The target is a FeoA-like domain from an unclassified Candidatus Epulonipiscium, part of a family associated with ferrous iron transport. The site in question spans helical residues and neighbouring strands.

Target sequence: MLYDVPDNQVYRIIAAPNVALLNAIGIFKGQEVLKKATYKHGGPVLVEIESREVAIGKDFATQITVEKSN

The starting binder is a nanobody: QVQLQESGGGLVQAGDSLRLSCAASGRTSGLILMGWFRQAPGKEREFVAASQLGEEYADSVKGRFTISRNNAKNTVYLQMNSLKPEDTAVYYCVAARKIIIDKNMDPETLDYWGQGTQVTVSS

In silico complex, binder last:
């Protein structure tokens, strides 16, 4: 799950919730993301998608299945 | 180095409407999210509405509140209709330089906060 994987690595999305806002920013099957950081105290994860920073809350980040891209 | 200035708060009766405004000044280029949080007495800050890619609302205000934005003026608005006593709170304008996708928007992810404007709804 995107929440549980190490920071500072590129991942490919295998599955994600069917939420319009996630799709609009590029969170869908096949998209690559750089996981940059995780906020403290169960906070969101910070990712980069096509040079844009996105903070994804823990609830969503635990529902996004990823594989290491390299 | 962004300043957020709220206006439009006040005392109204249940069922009334109010419109809040928030103007951003300073280094406003790159602001992606603008929106509103509120804090009722004795409660934690709670997400109200945000404008980033689209409009997002807390369940408690959906259908009654409308967020809108004028990017040329760096200003966000909150139209509050059908106000209830439980809407009584200090309303804070917020902004961020990133997109935030969170069911329960974490206050710590917001980059800038206004001073707040009081909204009081009497029964």
């Amino acid at each position: 799950m995107l929440y549980d994987v190490p920071d500072n690595q590129v991942y490919r999305i295998i599955a994600a919730p069917n939420v319009a806002l996630l799709n609009a920013i590029g969170i869908f099957k096949g998209q690559e993301v750089l996981k940059k950081a995780t906020y403290k105290h169960g906070g969101p994860v910070l990712v980069e998608i096509e040079s844009r920073e996105v903070a994804i809350g823990k609830d969503f980040a635990t529902q996004i299945t990823v594989e290491k891209s390299n | 180095q962004v300043q957020l200035q709220e206006s439009g708060g006040g005392l109204v009766q249940a069922g009334d409407s109010l419109r809040l405004s928030c103007a951003a000044s300073g280094r406003t280029s790159g602001l992606i999210l603008m929106g509103w949080f509120r804090q009722a007495p004795g409660k934690e800050r709670e997400f109200v509405a945000a404008s980033q890619l689209g409009e997002e609302y807390a369940d408690s205000v959906k259908g009654r509140f409308t967020i809108s934005r004028n990017n040329a003026k760096n200003t966000v608005y909150l139209q509050m209709n059908s106000l209830k006593p439980e809407d009584t709170a200090v309303y804070y304008c917020v902004a961020a330089r990133k997109i935030i996708i969170d069911k329960n928007m974490d206050p710590e992810t917001l980059d800038y906060w206004g001073q707040g404007t009081q909204v009081t709804v009497s029964s």

Residues are numbered sequentially along each chain, not by an antibody scheme. Every structure and binding effect here is computed, not measured. Each variant is built on the template, the best design so far, and compared with it. The starting nanobody has no reliable docking position, so its contacts are unknown.

What does Asp102Arg do in the binder's CDR3 loop? Reversing this charge is predicted to be harmful. The variant has no dependable pose either, so contacts cannot say why.

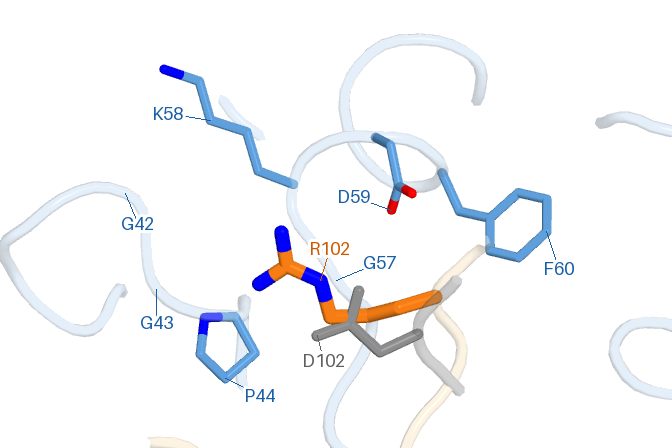
Asp102Arg, with the old side chain gray, the new one orange and target residues, including Gly57, Lys58 and Asp59, blue. These views use one predicted model apiece and draw its polar contacts as dashes; a bond that most other predictions lack is treated as absent in the text.

What about Asp102Gln, which swaps the acid for a neutral amide? It is predicted to be harmless, but the nanobody remains unplaced and the template stays. The negative charge seems dispensable at this stage.

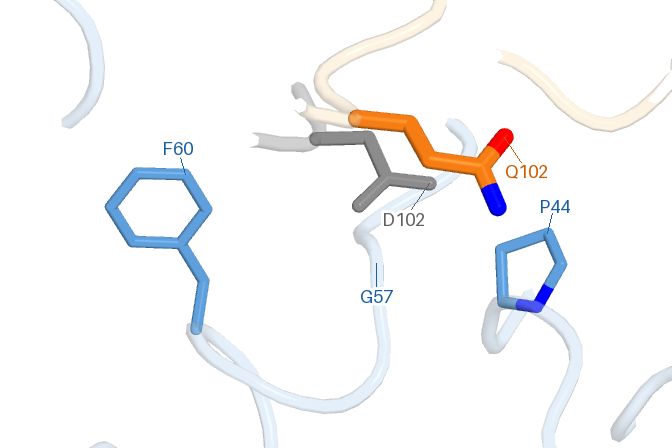
Asp102Gln beside the target's Pro44, Gly57 and Phe60.

How do two serines fare, Gly30Ser in CDR1 and Lys103Ser in CDR3? Together they leave predicted binding about where it was, with no clear docking position.

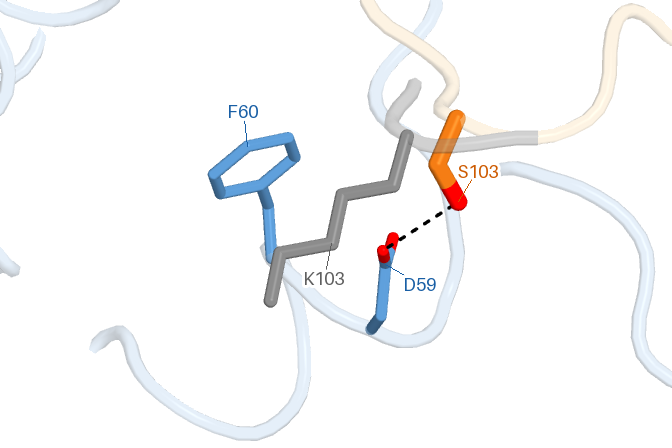
Lys103Ser with target residues Asp59 and Phe60.

Does CDR3 take to Ile100Pro? This variant is inferior by the score. Proline restricts the backbone and removes its NH, either of which might matter, but there is no trustworthy pose to check.

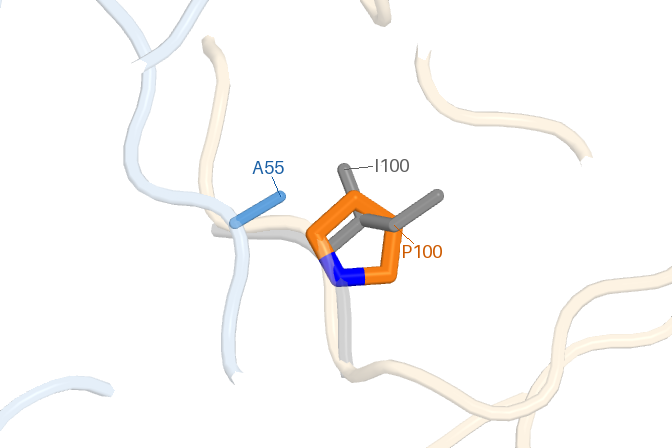
Ile100Pro next to the target's Ala55.

What happens when Ile101Thr and Asp102Ser put two small hydroxyl side chains into CDR3? The pair is predicted to diminish binding. Docking is still uncertain, and this variant alone cannot separate the two changes.

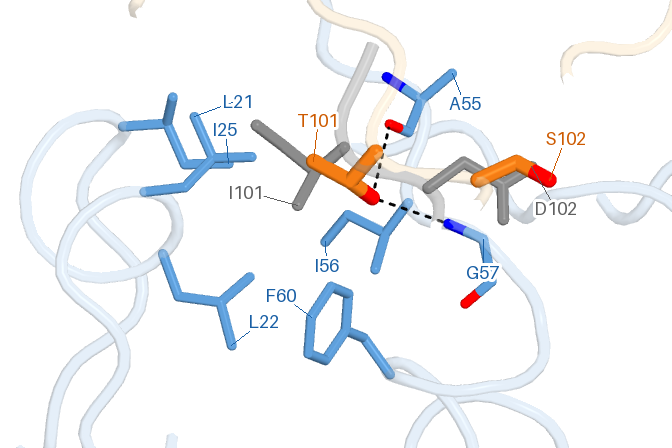
Ile101Thr and Asp102Ser with target residues including Leu21, Leu22 and Phe60.

Does Asp106Glu, which lengthens a CDR3 acid by one carbon, make a difference? Predicted binding hardly moves. The glutamate just grazes the target's Pro44, apparently too lightly to count, and the change is not kept.

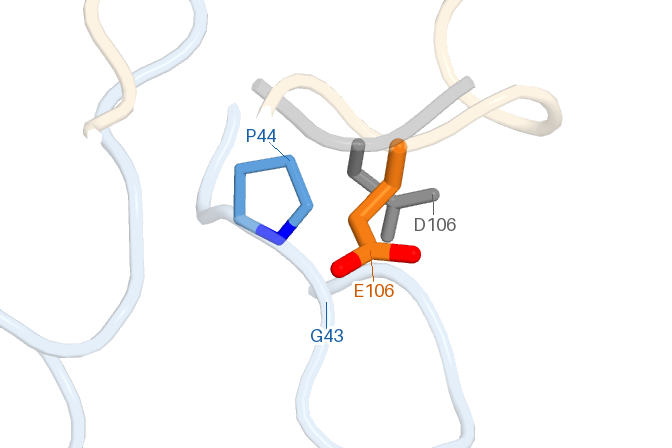
Asp106Glu near the target's Gly43 and Pro44.

And if Glu108Gly removes a CDR3 side chain altogether? The loss is predicted to be harmless, though the binder still has no settled place on the target.

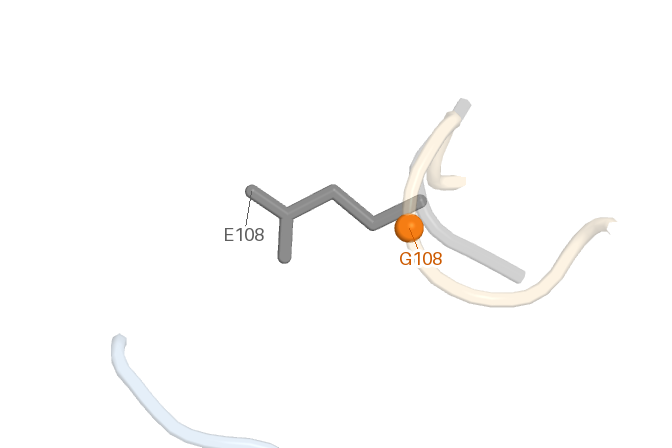
Glu108Gly, with no target residue near enough to draw.

How does an imidazole ring do, in Asp102His? The variant is predicted to bind more weakly. With glutamine tolerated but histidine and arginine not, bulk or basic character may be unwelcome here, though no reliable contacts back this up.

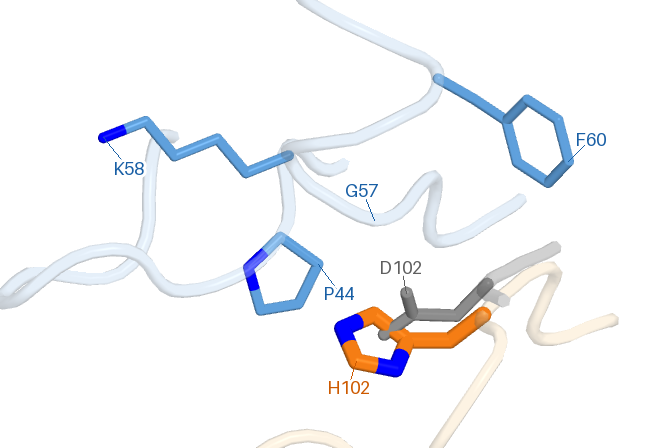
Asp102His with the target's Pro44, Gly57, Lys58 and Phe60.

What does Ile101Thr do by itself? It is predicted to be harmful, so it could account for the earlier double change's result. The pose remains unresolved, but a smaller, more polar residue plausibly gives up useful hydrophobic surface.

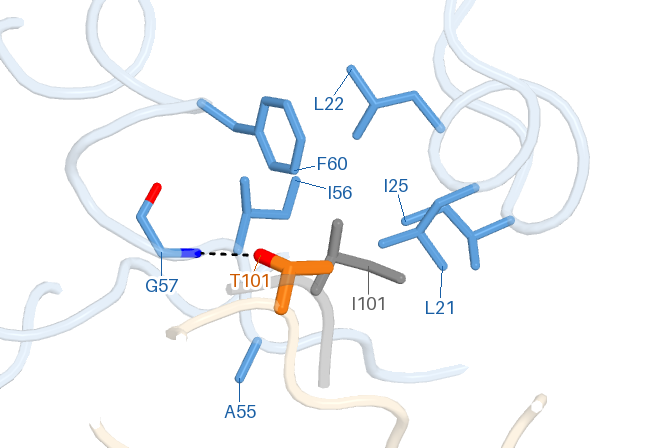
Ile101Thr with target residues including Leu21, Leu22, Ile25 and Phe60.

What comes of Lys98Asp with Asp106Val, reversing one CDR3 charge and deleting another? By the score, the combination is inferior. Without a credible pose or the single changes, the cause stays open.

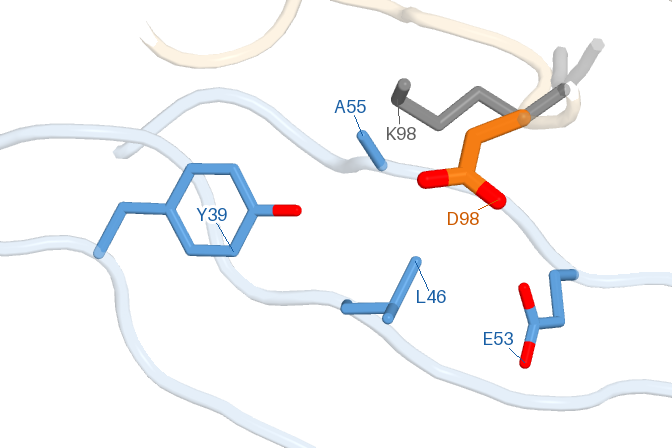
Lys98Asp with the target's Tyr39, Leu46, Glu53 and Ala55.

What if Ile99Tyr replaces a branched CDR3 side chain with an aromatic one? It is predicted to boost binding greatly, and the variant becomes the template. The nanobody now docks convincingly. Tyr99 lies against the target's Ile25, Arg52 and Val54, while its backbone hydrogen-bonds to the backbone of the target's Glu53 and Ala55.

The binder's Ile101 continues the pattern with backbone bonds to the target's Ala55 and Gly57, so CDR3 pairs with the target much like an extra β-strand. The broad tyrosine ring probably anchors this pairing by covering two aliphatic residues and the long arm of an arginine.

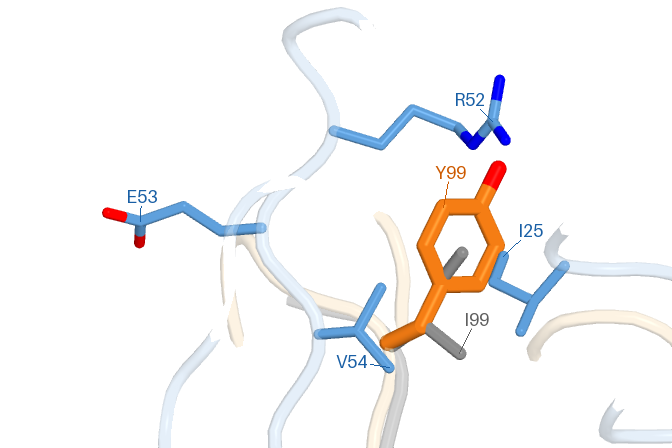
Ile99Tyr with the target's Ile25, Arg52, Glu53 and Val54.

What if the tyrosine moves back one place, through Lys98Tyr and Tyr99Ile? In the template, Lys98 rests against the target's Glu53 and Ala55, and Tyr99 covers Ile25, Arg52 and Val54. The variant is predicted to bind far more weakly, and its pose becomes uncertain. Adjacent side chains in a strand point opposite ways, so a ring at 98 is unlikely to substitute for one at 99, though losing the lysine may also contribute.

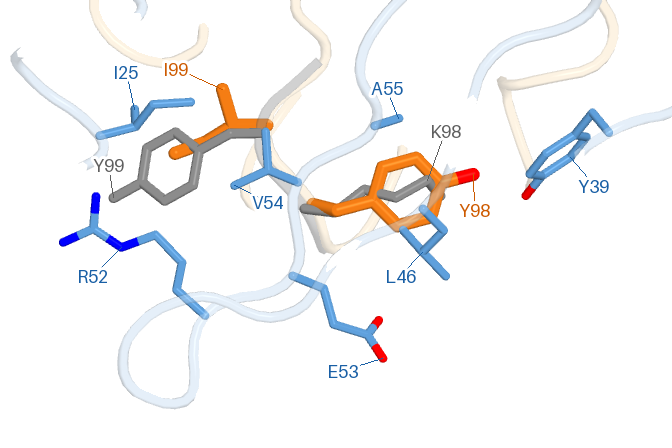
Lys98Tyr and Tyr99Ile with target residues including Ile25, Leu46, Arg52 and Glu53.

How does Tyr99Arg fare, putting a long cation where the ring meets the target's Ile25, Arg52 and Val54? It is predicted to be very harmful, and the defined docking disappears. Arginine may be repelled by the target's Arg52, but since neutral isoleucine also does poorly here, the missing ring is the simpler explanation.

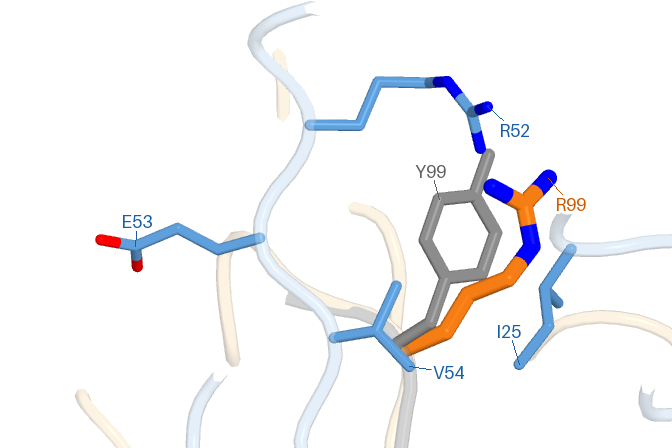
Tyr99Arg beside the target's Ile25, Arg52, Glu53 and Val54.

What about Tyr99Arg together with Glu56Leu in CDR2? The binder's Glu56 only brushes the target's Leu21, whereas Tyr99 sits on the patch around Ile25. This variant is far inferior by the score and cannot be placed reliably. Tyr99Arg suffices for such a drop, so we learn only that the leucine does not rescue it.

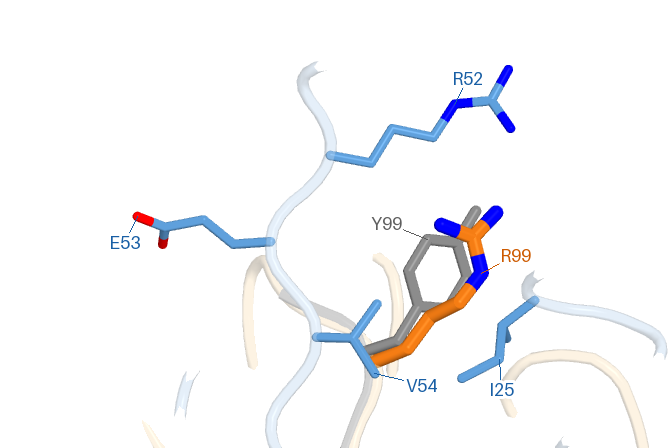
Tyr99Arg with target residues Ile25, Arg52, Glu53 and Val54.

What does Thr109Met do farther along CDR3, where threonine touches the target's Tyr39 and Pro44? It is predicted to diminish binding. Methionine keeps both contacts and reaches the target's Ala55, but the binder's Ile100 loses its own contact with that alanine. The long side chain may be crowding out a neighbour.

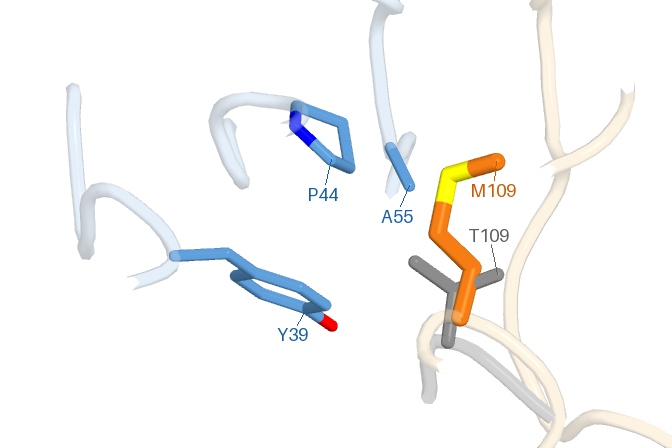
Thr109Met with the target's Tyr39, Pro44 and Ala55.

How does Lys98Leu alone affect the spot beside the target's Glu53 and Ala55? Predicted binding falls sharply, and no firm pose survives. Lysine offers both a long nonpolar stem and a positive charge that could complement Glu53. Leucine lacks that reach and charge, and the aspartate and tyrosine tried here in combinations also lack a positive charge.

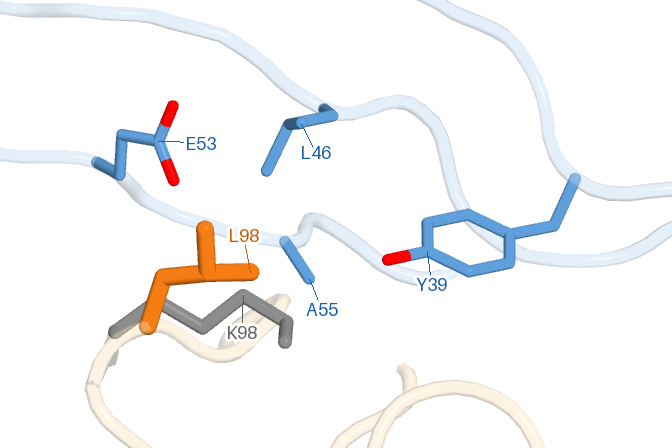
Lys98Leu laid onto the template's pose, with the target's Tyr39, Leu46, Glu53 and Ala55.

What happens with Ile100Pro and Ile101Leu together? Ile100 touches the target's Ala55, while Ile101 nestles against Leu21, Leu22 and Phe60 and makes its backbone bonds to Ala55 and Gly57. The pair is predicted to be highly harmful, leaving the docking in doubt. Proline, already unfavourable alone in the starting design, probably distorts the paired strand. Leucine's share is unknown.

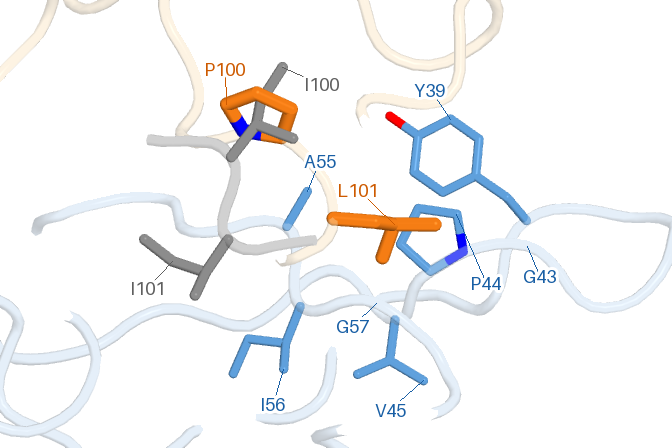
Ile100Pro and Ile101Leu laid onto the template's pose, with target residues including Pro44, Ala55, Ile56 and Gly57.

What about removing two CDR3 charges with Lys103Pro and Glu108Ala? Lys103 lies against the target's Asp59 and Phe60, and Glu108 only skims Tyr39. The variant is predicted to bind more tightly and takes over as the template. Pro103 retains the Phe60 contact, Ala108 settles against Tyr39, and the binder's Lys98 trades the target's Ala55 for Leu46. Compact nonpolar residues may suit these aromatic surfaces, and proline may steady the loop, but neither change is tested alone.

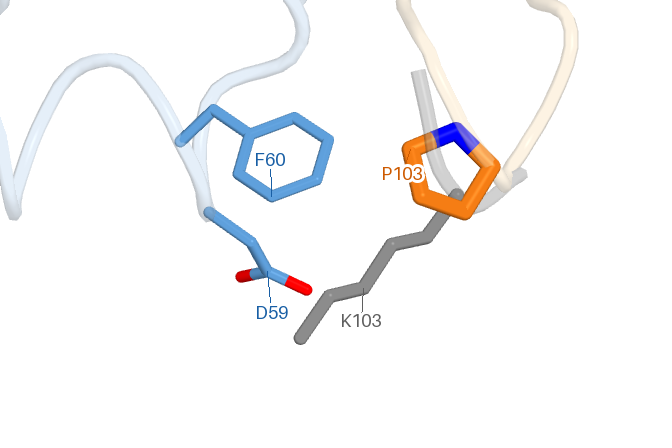
Lys103Pro with the target's Asp59 and Phe60.

How does Thr109Pro do where threonine meets the target's Tyr39 and Pro44? It is predicted to be helpful, and is kept. Proline holds both contacts and adds the target's Ala55, while the binder's Asn104 gains a hydrogen bond to the target's Asp59. Methionine reached the same three residues, so the likely difference is shape: a compact, rigid ring fits while leaving Ile100 against Ala55.

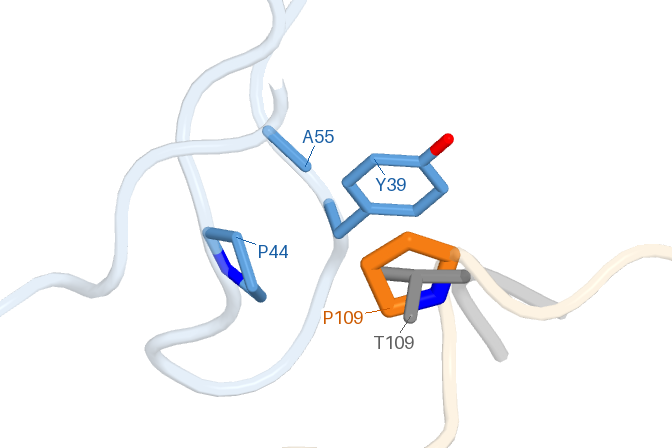
Thr109Pro with target residues Tyr39, Pro44 and Ala55.

The best design overall carries Ile99Tyr, Lys103Pro, Glu108Ala and Thr109Pro. It is far superior to the start by the score, and its modelled interface is a confident one.

Final sequence: QVQLQESGGGLVQAGDSLRLSCAASGRTSGLILMGWFRQAPGKEREFVAASQLGEEYADSVKGRFTISRNNAKNTVYLQMNSLKPEDTAVYYCVAARKYIIDPNMDPAPLDYWGQGTQVTVSS

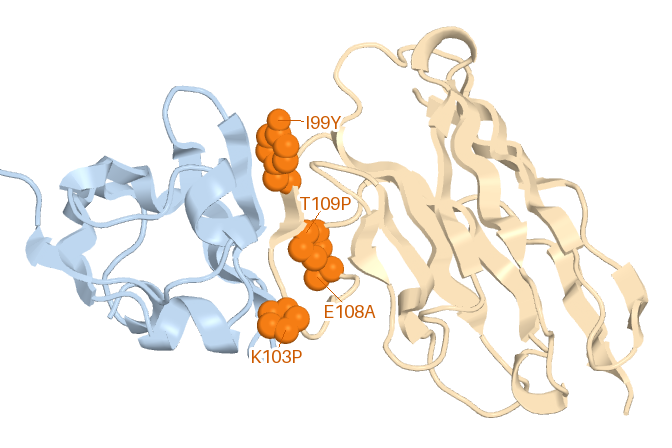
The final complex, with the target pale blue, the binder pale orange and side chains that differ from the start as orange spheres.

For this target, the predictions favor a CDR3 that pairs backbone to backbone with the target's Glu53, Ala55 and Gly57, through binder positions 99 and 101. Tyrosine at 99 matters most, covering the target's Ile25, Arg52 and Val54. Lysine is favored at 98, beside the target's Glu53 and Leu46, and isoleucines at 100 and 101 supply nonpolar surface for Ala55 and for Leu21, Leu22 and Phe60, respectively.

Around that core, the models favor compact nonpolar residues: Pro103 on the target's Phe60, Ala108 on Tyr39, and Pro109 among Tyr39, Pro44 and Ala55. The binder's Asn104 adds a hydrogen bond to the target's Asp59, and Leu53 in CDR2 touches the target's Ile25, though neither is varied.

The predictions argue against losing the ring at 99 or the lysine at 98, and against methionine at 109. On weaker evidence, from designs with uncertain docking, they also disfavor threonine at 101 and arginine or histidine at 102. Proline depends on position: it appears to suit the loop beyond the paired strand, but not position 100 within it.